Designing a minibinder against an ACT domain protein

Our target is an ACT domain-containing protein from Natranaerobius trueperi.

Target sequence: MSVVIMLNDRSGALAEVLKVLAAARANVLTINQGIPIHGVSNVSIFFDTQFLILDIQTVIQNIEQLQNVKSVEVVGQKDSN

Starting minibinder sequence: SRMALQAEIKALNNYIFRKNPPADFAVEVVEAYEKIVKEKTGKSVGGLDVSGLTEEDLKIVIKALKEEFGLN

Predicted starting complex, target first:
Amino acid sequence: MSVVIMLNDRSGALAEVLKVLAAARANVLTINQGIPIHGVSNVSIFFDTQFLILDIQTVIQNIEQLQNVKSVEVVGQKDSN
Amino acid sequence: SRMALQAEIKALNNYIFRKNPPADFAVEVVEAYEKIVKEKTGKSVGGLDVSGLTEEDLKIVIKALKEEFGLN
Repeated sequence: MSVVIMLNDRSGALAEVLKVLAAARANVLTINQGIPIHGVSNVSIFFDTQFLILDIQTVIQNIEQLQNVKSVEVVGQKDSN
Repeated sequence: SRMALQAEIKALNNYIFRKNPPADFAVEVVEAYEKIVKEKTGKSVGGLDVSGLTEEDLKIVIKALKEEFGLN
């Protein structure tokens, strides 16, 4: 599964996002961070949803609530059971 | 070149945390990257941002990341 996050270019901001994923038992596969434009970066995160303990919609909402996160867009999604 | 070193550090960070798939390790890698950049260059970066680092900064940070995670 992959999401694109518009994230403030600030120390600790990406770690906050990853902590939400860790708490939900998401396994991060790849992170690609684009060049920041006006203090905001597009960050693509690919993660495995096989072991999630929360609904994916709850995970997305928890990320969206973070102060440094401007938006979350789901780009790709693995088939889930 | 600066672009080539930027690409190398991005690949290195992804390689490091993929060796240990629990999401907690990805947090550790990102926090270590931000800390190493601050310690070695004096610059604060957000997440895995490489755009503000000079060629010399990138070389120093790549070396420090390899040492921190035992990659030589």

Every structure and every effect on binding described here is predicted by computer, and none is measured.

We begin with three substitutions in the binder: Asn14 to Gln, Pro22 to Ala and Ala23 to Lys. Checked in silico, the set looks like a wash. Gln14, on the first helix, keeps the amide chemistry of Asn, and it still rests on the target's Thr30 and hydrogen bonds to the backbone of Ile31. The other two positions give up a faint touch on target Asn27 and a contact with target Ala22. The starting sequence remains our working design.

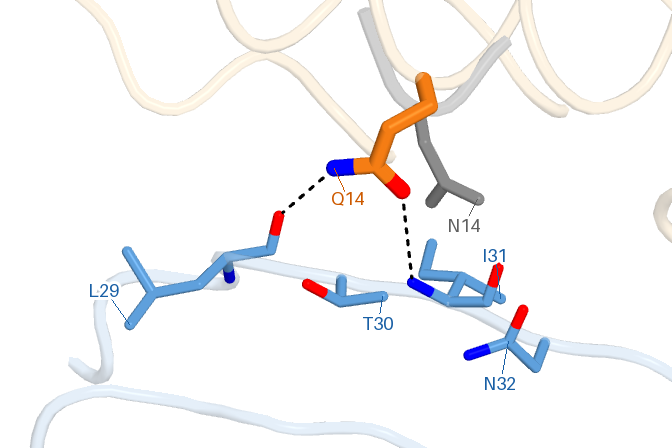
Binder Asn14 to Gln beside target Thr30 and Ile31, with the old side chain in gray, the new one in orange and target residues in blue. Here and below, any dashes link polar atoms that lie close in one sampled model; the discussion ignores those that don't recur across predictions.

Next comes Ala23 to Pro on its own. The predicted consequence is preserved binding. Ala23 sits against the target's Ala22, whereas proline only grazes that residue, Arg25 and Ala26. Meanwhile the binder's own Ala26 picks up target Leu18. Position 23 seems tolerant, but we have no gain to keep.

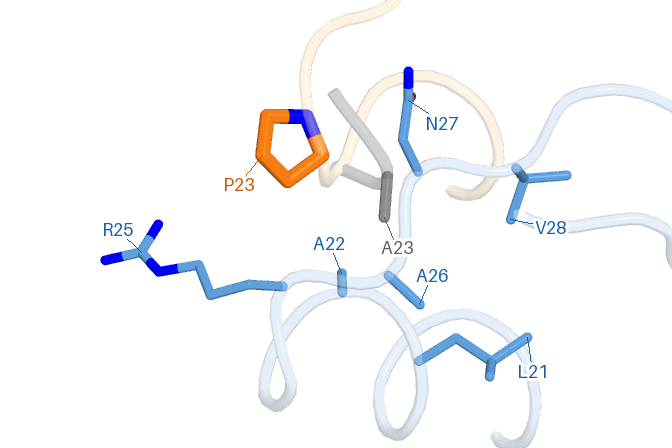
Binder Ala23 to Pro near target Ala22, Arg25 and Ala26.

Now take Leu48 to Asn. Against the working design, it likely loses on binding. Leu48 reaches from a binder loop onto the target's Leu14 and Ile31, while its backbone hydrogen bonds to Gln33. With Asn, the binder docks differently, and the residue lands by target Phe51 and Ile53. A small polar amide is probably a poor partner for the original hydrophobic patch, so Leu stays.

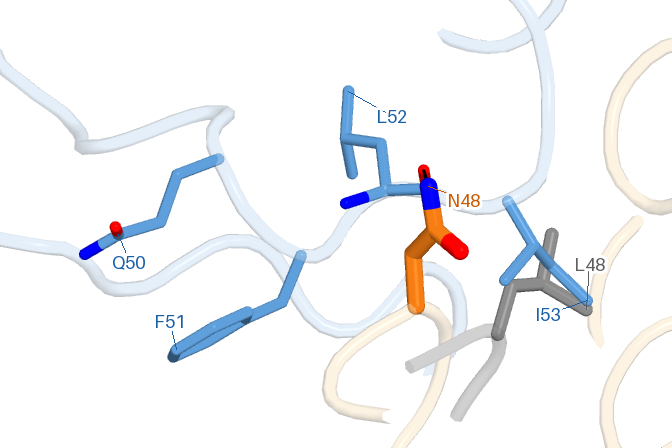
Binder Leu48 to Asn near target Phe51 and Ile53, with the old binder laid onto the new pose.

Introducing Phe17 to Leu, Glu34 to Val and Gly47 to Tyr together decreases the predicted affinity. Phe17 had lain along the target strand from Val28 to Ile31, Glu34 had hydrogen bonded to target Ser11 and the backbone of Gly12, and Gly47 had just brushed the target. The new design has no reliable docked arrangement. Valine cannot make those side-chain hydrogen bonds, but we cannot separate its effect from the other two, and we drop all three.

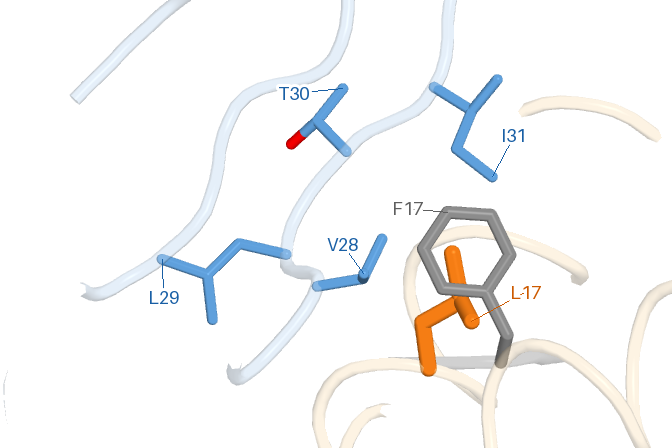
Binder Phe17 to Leu beside the target strand from Val28 to Ile31.

We turn to Asp24 to Glu, on the second helix. In silico, this looks like an upgrade in binding. Asp hardly reaches the target's Ala22, while Glu, one methylene longer, settles against it. Elsewhere, binder Pro21 now meets target Asn27 and forms a backbone hydrogen bond with Val28, and binder Ala26 meets target Leu18. The extra length may help this whole edge seat itself. Glu24 enters the working design.

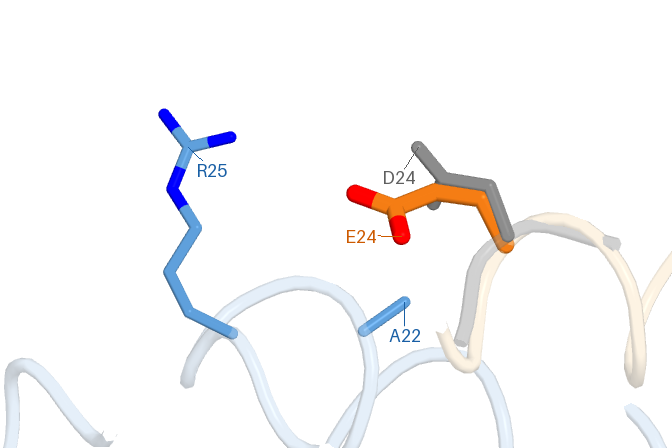
Binder Asp24 to Glu near target Ala22 and Arg25.

What about Pro21 to Lys? The computed consequence is weakened binding. Lysine only skims the target's Asn27 and Val28, and the backbone hydrogen bond is gone. Proline's ring restricts the backbone, which plausibly holds this binder loop in shape to meet the target strand. We keep the proline.

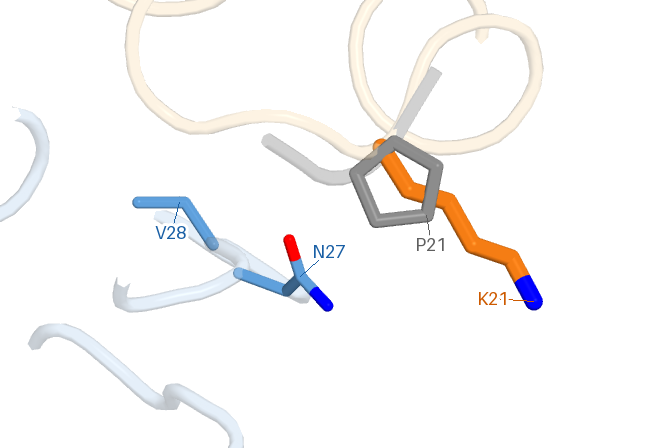
Binder Pro21 to Lys beside target Asn27 and Val28.

Our next design combines Asn14 to Asp, Glu24 to Ala and Glu34 to Lys. Against the working design, it likely loses on binding by a wide margin. All three positions had contacted the target, at Thr30 and Ile31, at Ala22, and at Ser11 and Gly12 respectively, and now the model cannot place the binder with confidence. Asp lacks the amide hydrogen donor, Ala is short, and Lys reverses a charge. Any of these could matter, and none is carried forward.

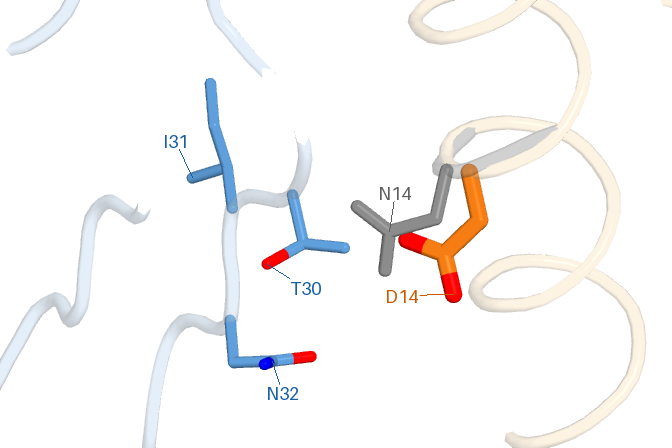
Binder Asn14 to Asp near target Thr30, Ile31 and Asn32, with the variant laid onto the earlier pose.

Introducing Asn13 to Leu greatly increases the predicted affinity. Neither residue makes a steady contact with the target, so contacts do not explain this. Leucine favors a helix much more than asparagine does, and it may steady the first helix, which presents Asn14 and Phe17, but that is an inference. Leu13 joins the working design.

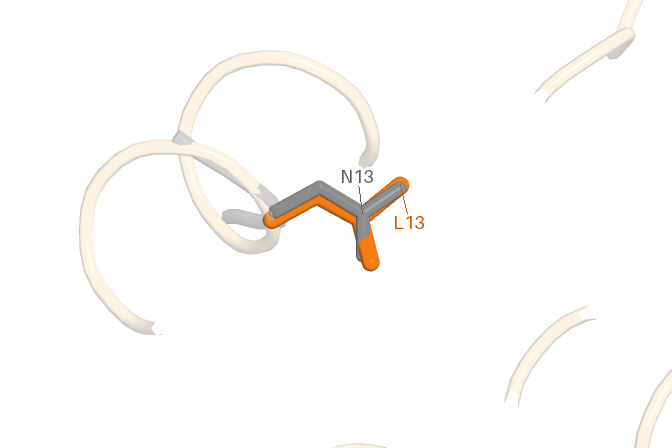
Binder Asn13 to Leu, with no target residue close enough to be drawn.

Then we try Val27 to Gly. Checked in silico, it looks like a major downgrade in binding. Val27, on the second helix, packs against Leu18 and Lys19 of the target's helix. Glycine makes only glancing contact with target Ala15 and Leu18, and binder Ser51 also lets go of target Ile35. Removing the side chain probably leaves a hydrophobic gap and loosens the binder's helix. Val27 stays.

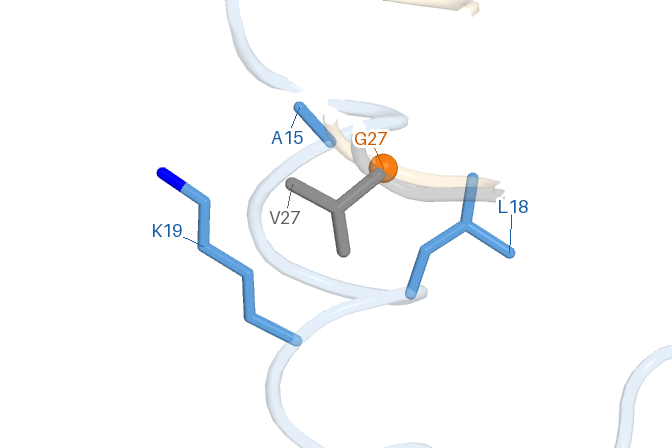
Binder Val27 to Gly facing target Ala15, Leu18 and Lys19.

We return to an earlier position with Glu24 to Gln. The expected consequence is essentially unchanged binding. Gln has the length of Glu without the charge, and it touches the target's Ala22 more lightly. Since the shorter Asp did less well, reach may count for more than charge here. We stay with Glu.

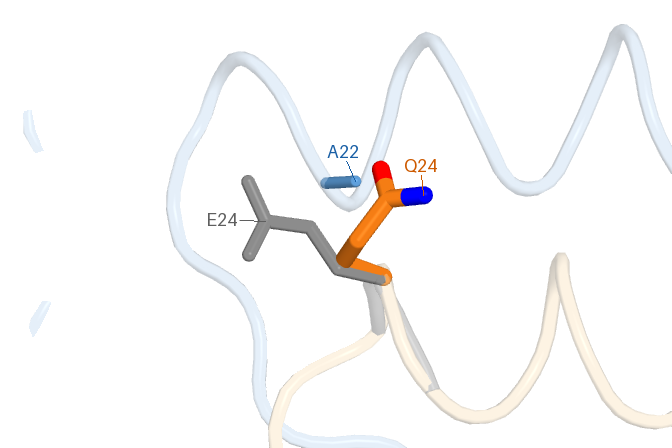
Binder Glu24 to Gln beside target Ala22.

Now consider Leu48 to Gln. Against the working design, it likely loses heavily on binding. Leucine by now nestles among the target's Leu14, Ile31 and Gln33, and with Gln no dependable complex emerges. Gln is longer than the Asn we tried, yet it also falls short, which points to polarity as the problem. We retain Leu48.

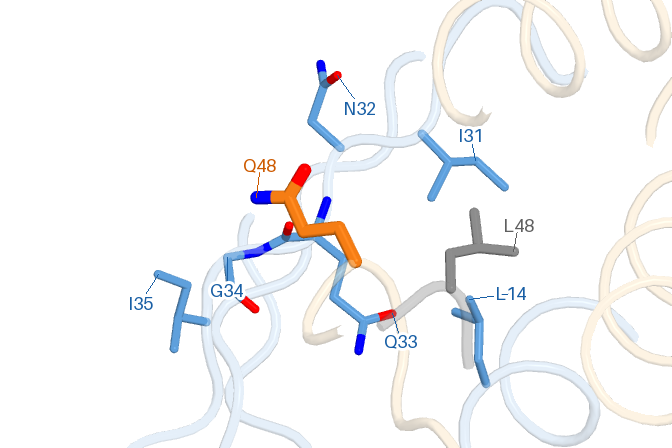
Binder Leu48 to Gln near target Leu14, Ile31 and Gln33, with the variant laid onto the earlier pose.

Introducing Val30 to Tyr sharply decreases the predicted affinity. Val30 fits against the target's Leu14 and Leu18, a compact hydrophobic side chain meeting two others. With tyrosine, the docking becomes uncertain. There is probably no room between these helices for a large ring with a hydroxyl on its end, and valine remains.

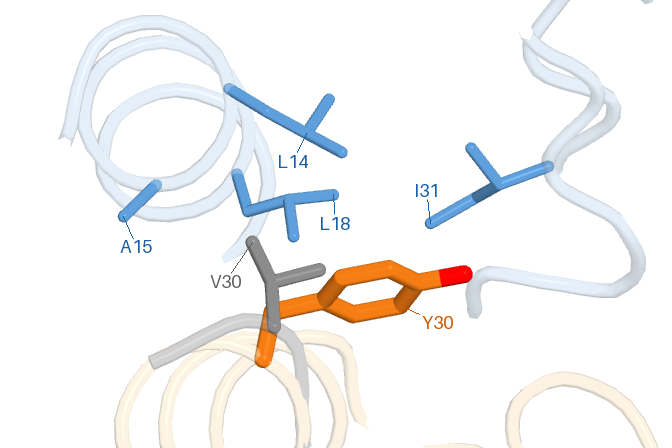
Binder Val30 to Tyr among target Leu14, Ala15, Leu18 and Ile31.

Here is a charge reversal, Glu31 to Lys. In silico, binding looks about the same. Glu31 lies on the target's Ala15 and forms a salt bridge with Lys19. Lysine keeps the Ala15 contact but puts like charges side by side, while binder Arg18 gains a hydrogen bond to the backbone of target Leu29. Either that compensates or the salt bridge contributes little. The working design is unchanged.

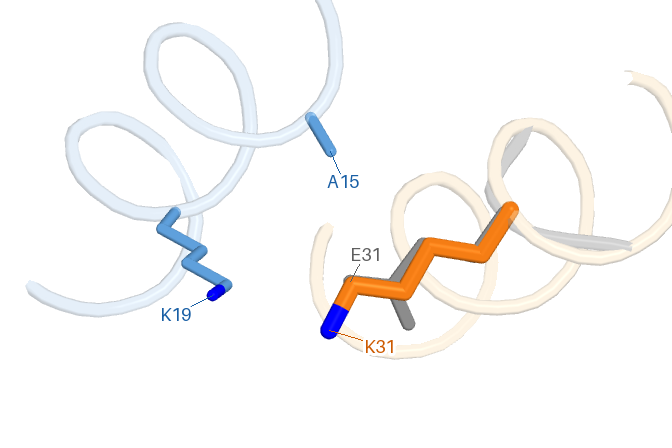
Binder Glu31 to Lys beside target Ala15 and Lys19.

Next is Phe17 to Trp. The predicted consequence is much weaker binding. Both rings rest on the target's Ile31, so the contacts alone do not account for the loss. The larger indole may fit awkwardly between the binder's first helix and the target strand. We keep Phe17.

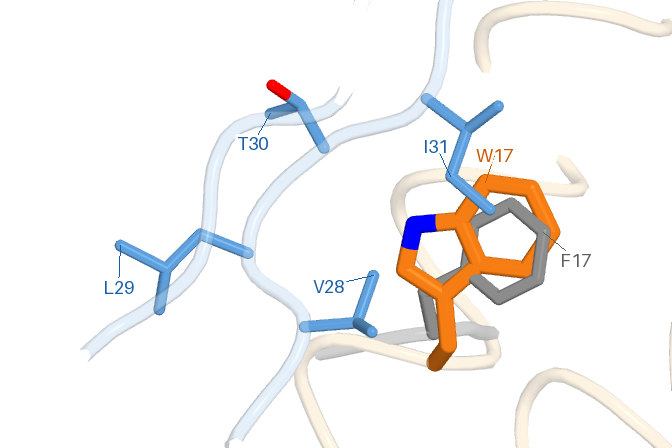
Binder Phe17 to Trp beside target Val28 through Ile31.

Back in the loop, we try Leu48 to Glu. Against the working design, it is likely far behind on binding. The packing on target Leu14, Ile31 and Gln33 gives way to a complex the model cannot settle. Burying a carboxylate against hydrophobic side chains is costly, and Asn, Gln and Glu together suggest that this position needs to be nonpolar. Leucine stays again.

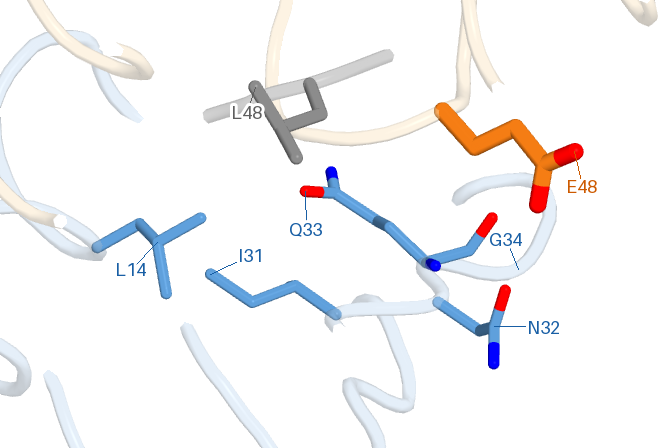
Binder Leu48 to Glu near target Leu14, Ile31 and Gln33, with the variant laid onto the earlier pose.

Introducing Ala26 to Phe into the binder greatly lowers its computed affinity. Alanine tucks against the target's Leu18 and Val28. Phenylalanine touches both and adds Ile31, but binder Asn14 loses its hold on target Thr30 and Ile31, and binder Pro21 comes away from Asn27. The ring seems to act as a wedge, gaining contact locally while prying its neighbors off the strand. We leave alanine in place.

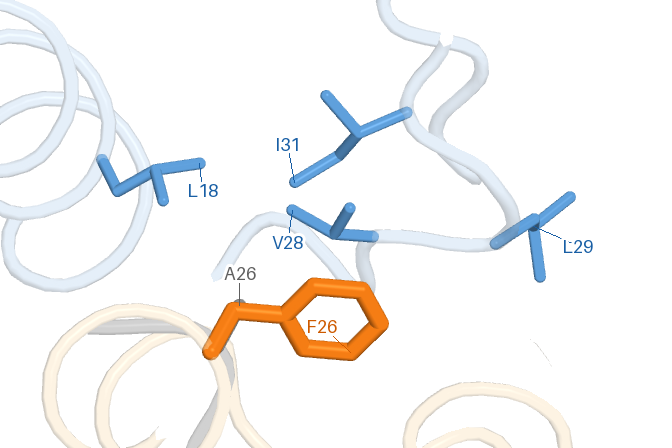
Binder Ala26 to Phe among target Leu18, Val28, Leu29 and Ile31.

The following design carries Ile9 to Thr, Ile16 to Leu and Glu31 to Asp. Checked in silico, it looks like an improvement in binding. Positions 9 and 16, on the first helix, have no steady target contact before or after. Asp31 gives up the salt bridge to target Lys19 and only brushes Ala15, while binder Phe17 regains contact with target Val28. No single substitution can take the credit, though the salt bridge again appears dispensable. All three go into the working design.

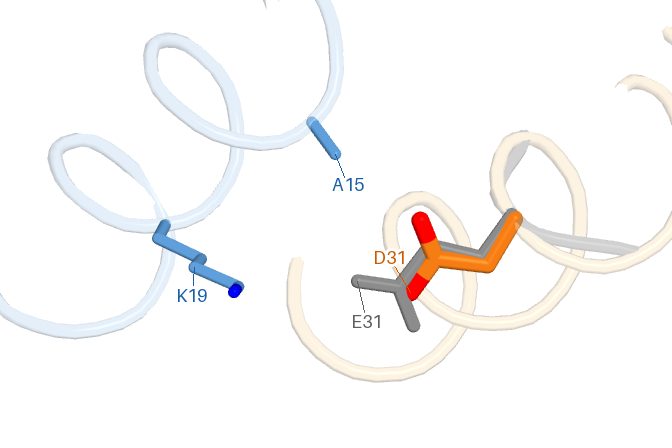
Binder Glu31 to Asp near target Ala15 and Lys19.

Now we try Ala26 to Gly in the binder. The modelled consequence is greatly weakened binding. Without the methyl group, the contact with target Val28 disappears and that with Leu18 becomes marginal. Glycine may also make the helix less stable. Taken with the Phe result, this suggests a small hydrophobic space that alanine fills well, so alanine stays.

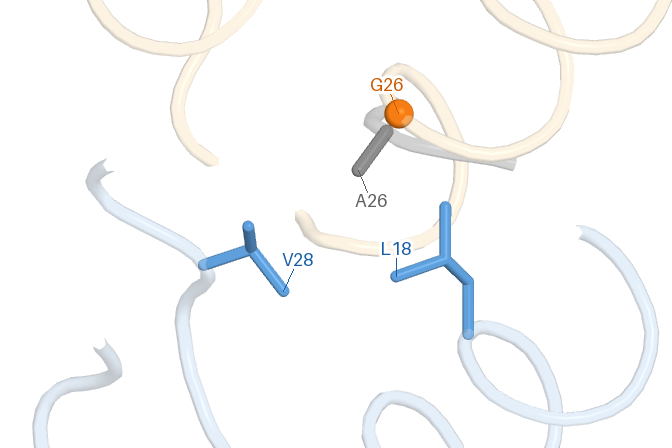
Binder Ala26 to Gly facing target Leu18 and Val28.

Take Gln6 to Phe, Tyr15 to Phe and Val27 to Asp together. Against the working design, they likely lose badly on binding. No convincing docked structure remains. Of the three positions, only Val27 had been in steady contact with the target, at Leu18 and Lys19. A charge against that leucine is the natural suspect, consistent with the glycine result, but the other substitutions could contribute. We keep none of them.

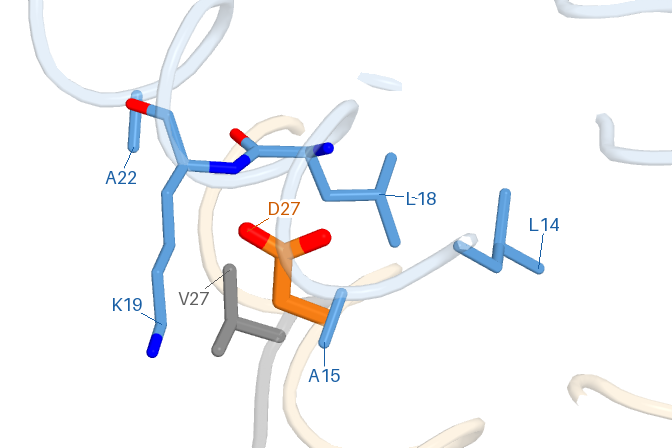
Binder Val27 to Asp near target Leu18 and Lys19, with the variant laid onto the earlier pose.

The best design overall therefore carries Ile9 to Thr, Asn13 to Leu, Ile16 to Leu, Asp24 to Glu and Glu31 to Asp. It is predicted to bind far better than the starting design, with a confidently modelled interface.

Final minibinder sequence: SRMALQAETKALLNYLFRKNPPAEFAVEVVDAYEKIVKEKTGKSVGGLDVSGLTEEDLKIVIKALKEEFGLN

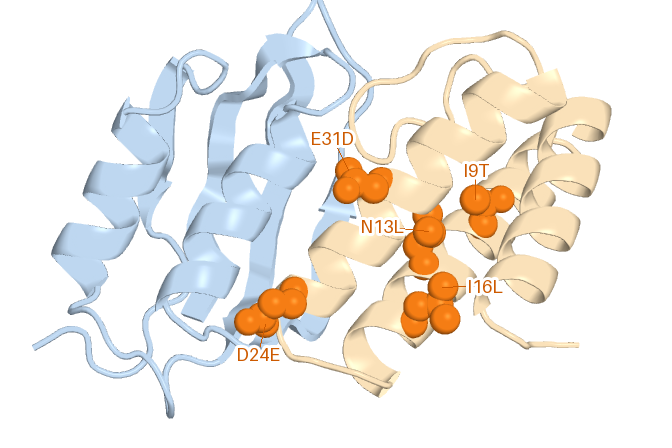
The final complex, with the target in pale blue, the binder in pale orange and the side chains that differ from the start as orange spheres.

So what does this target want? The predictions favor closely fitted hydrophobic side chains over its Leu14, Leu18, Val28 and Ile31. On the binder, that means a small alanine at 26, compact valines at 27 and 30, phenylalanine at 17 and leucine at 48. Around this core, they favor Pro21 at the target's strand and a side chain as long as Glu or Gln at 24. The best design also keeps the hydrogen bonds of binder Asn14 and Glu34, although neither position was changed alone. Binder positions 23 and 31 look forgiving, and a salt bridge to target Lys19 appears optional.

The predictions argue against polar or charged residues at binder position 48, larger rings at 17, 26 or 30, and glycine at 26 or 27. They also favor looking just outside the interface, where Leu13 brings a large computed gain without any steady contact with the target.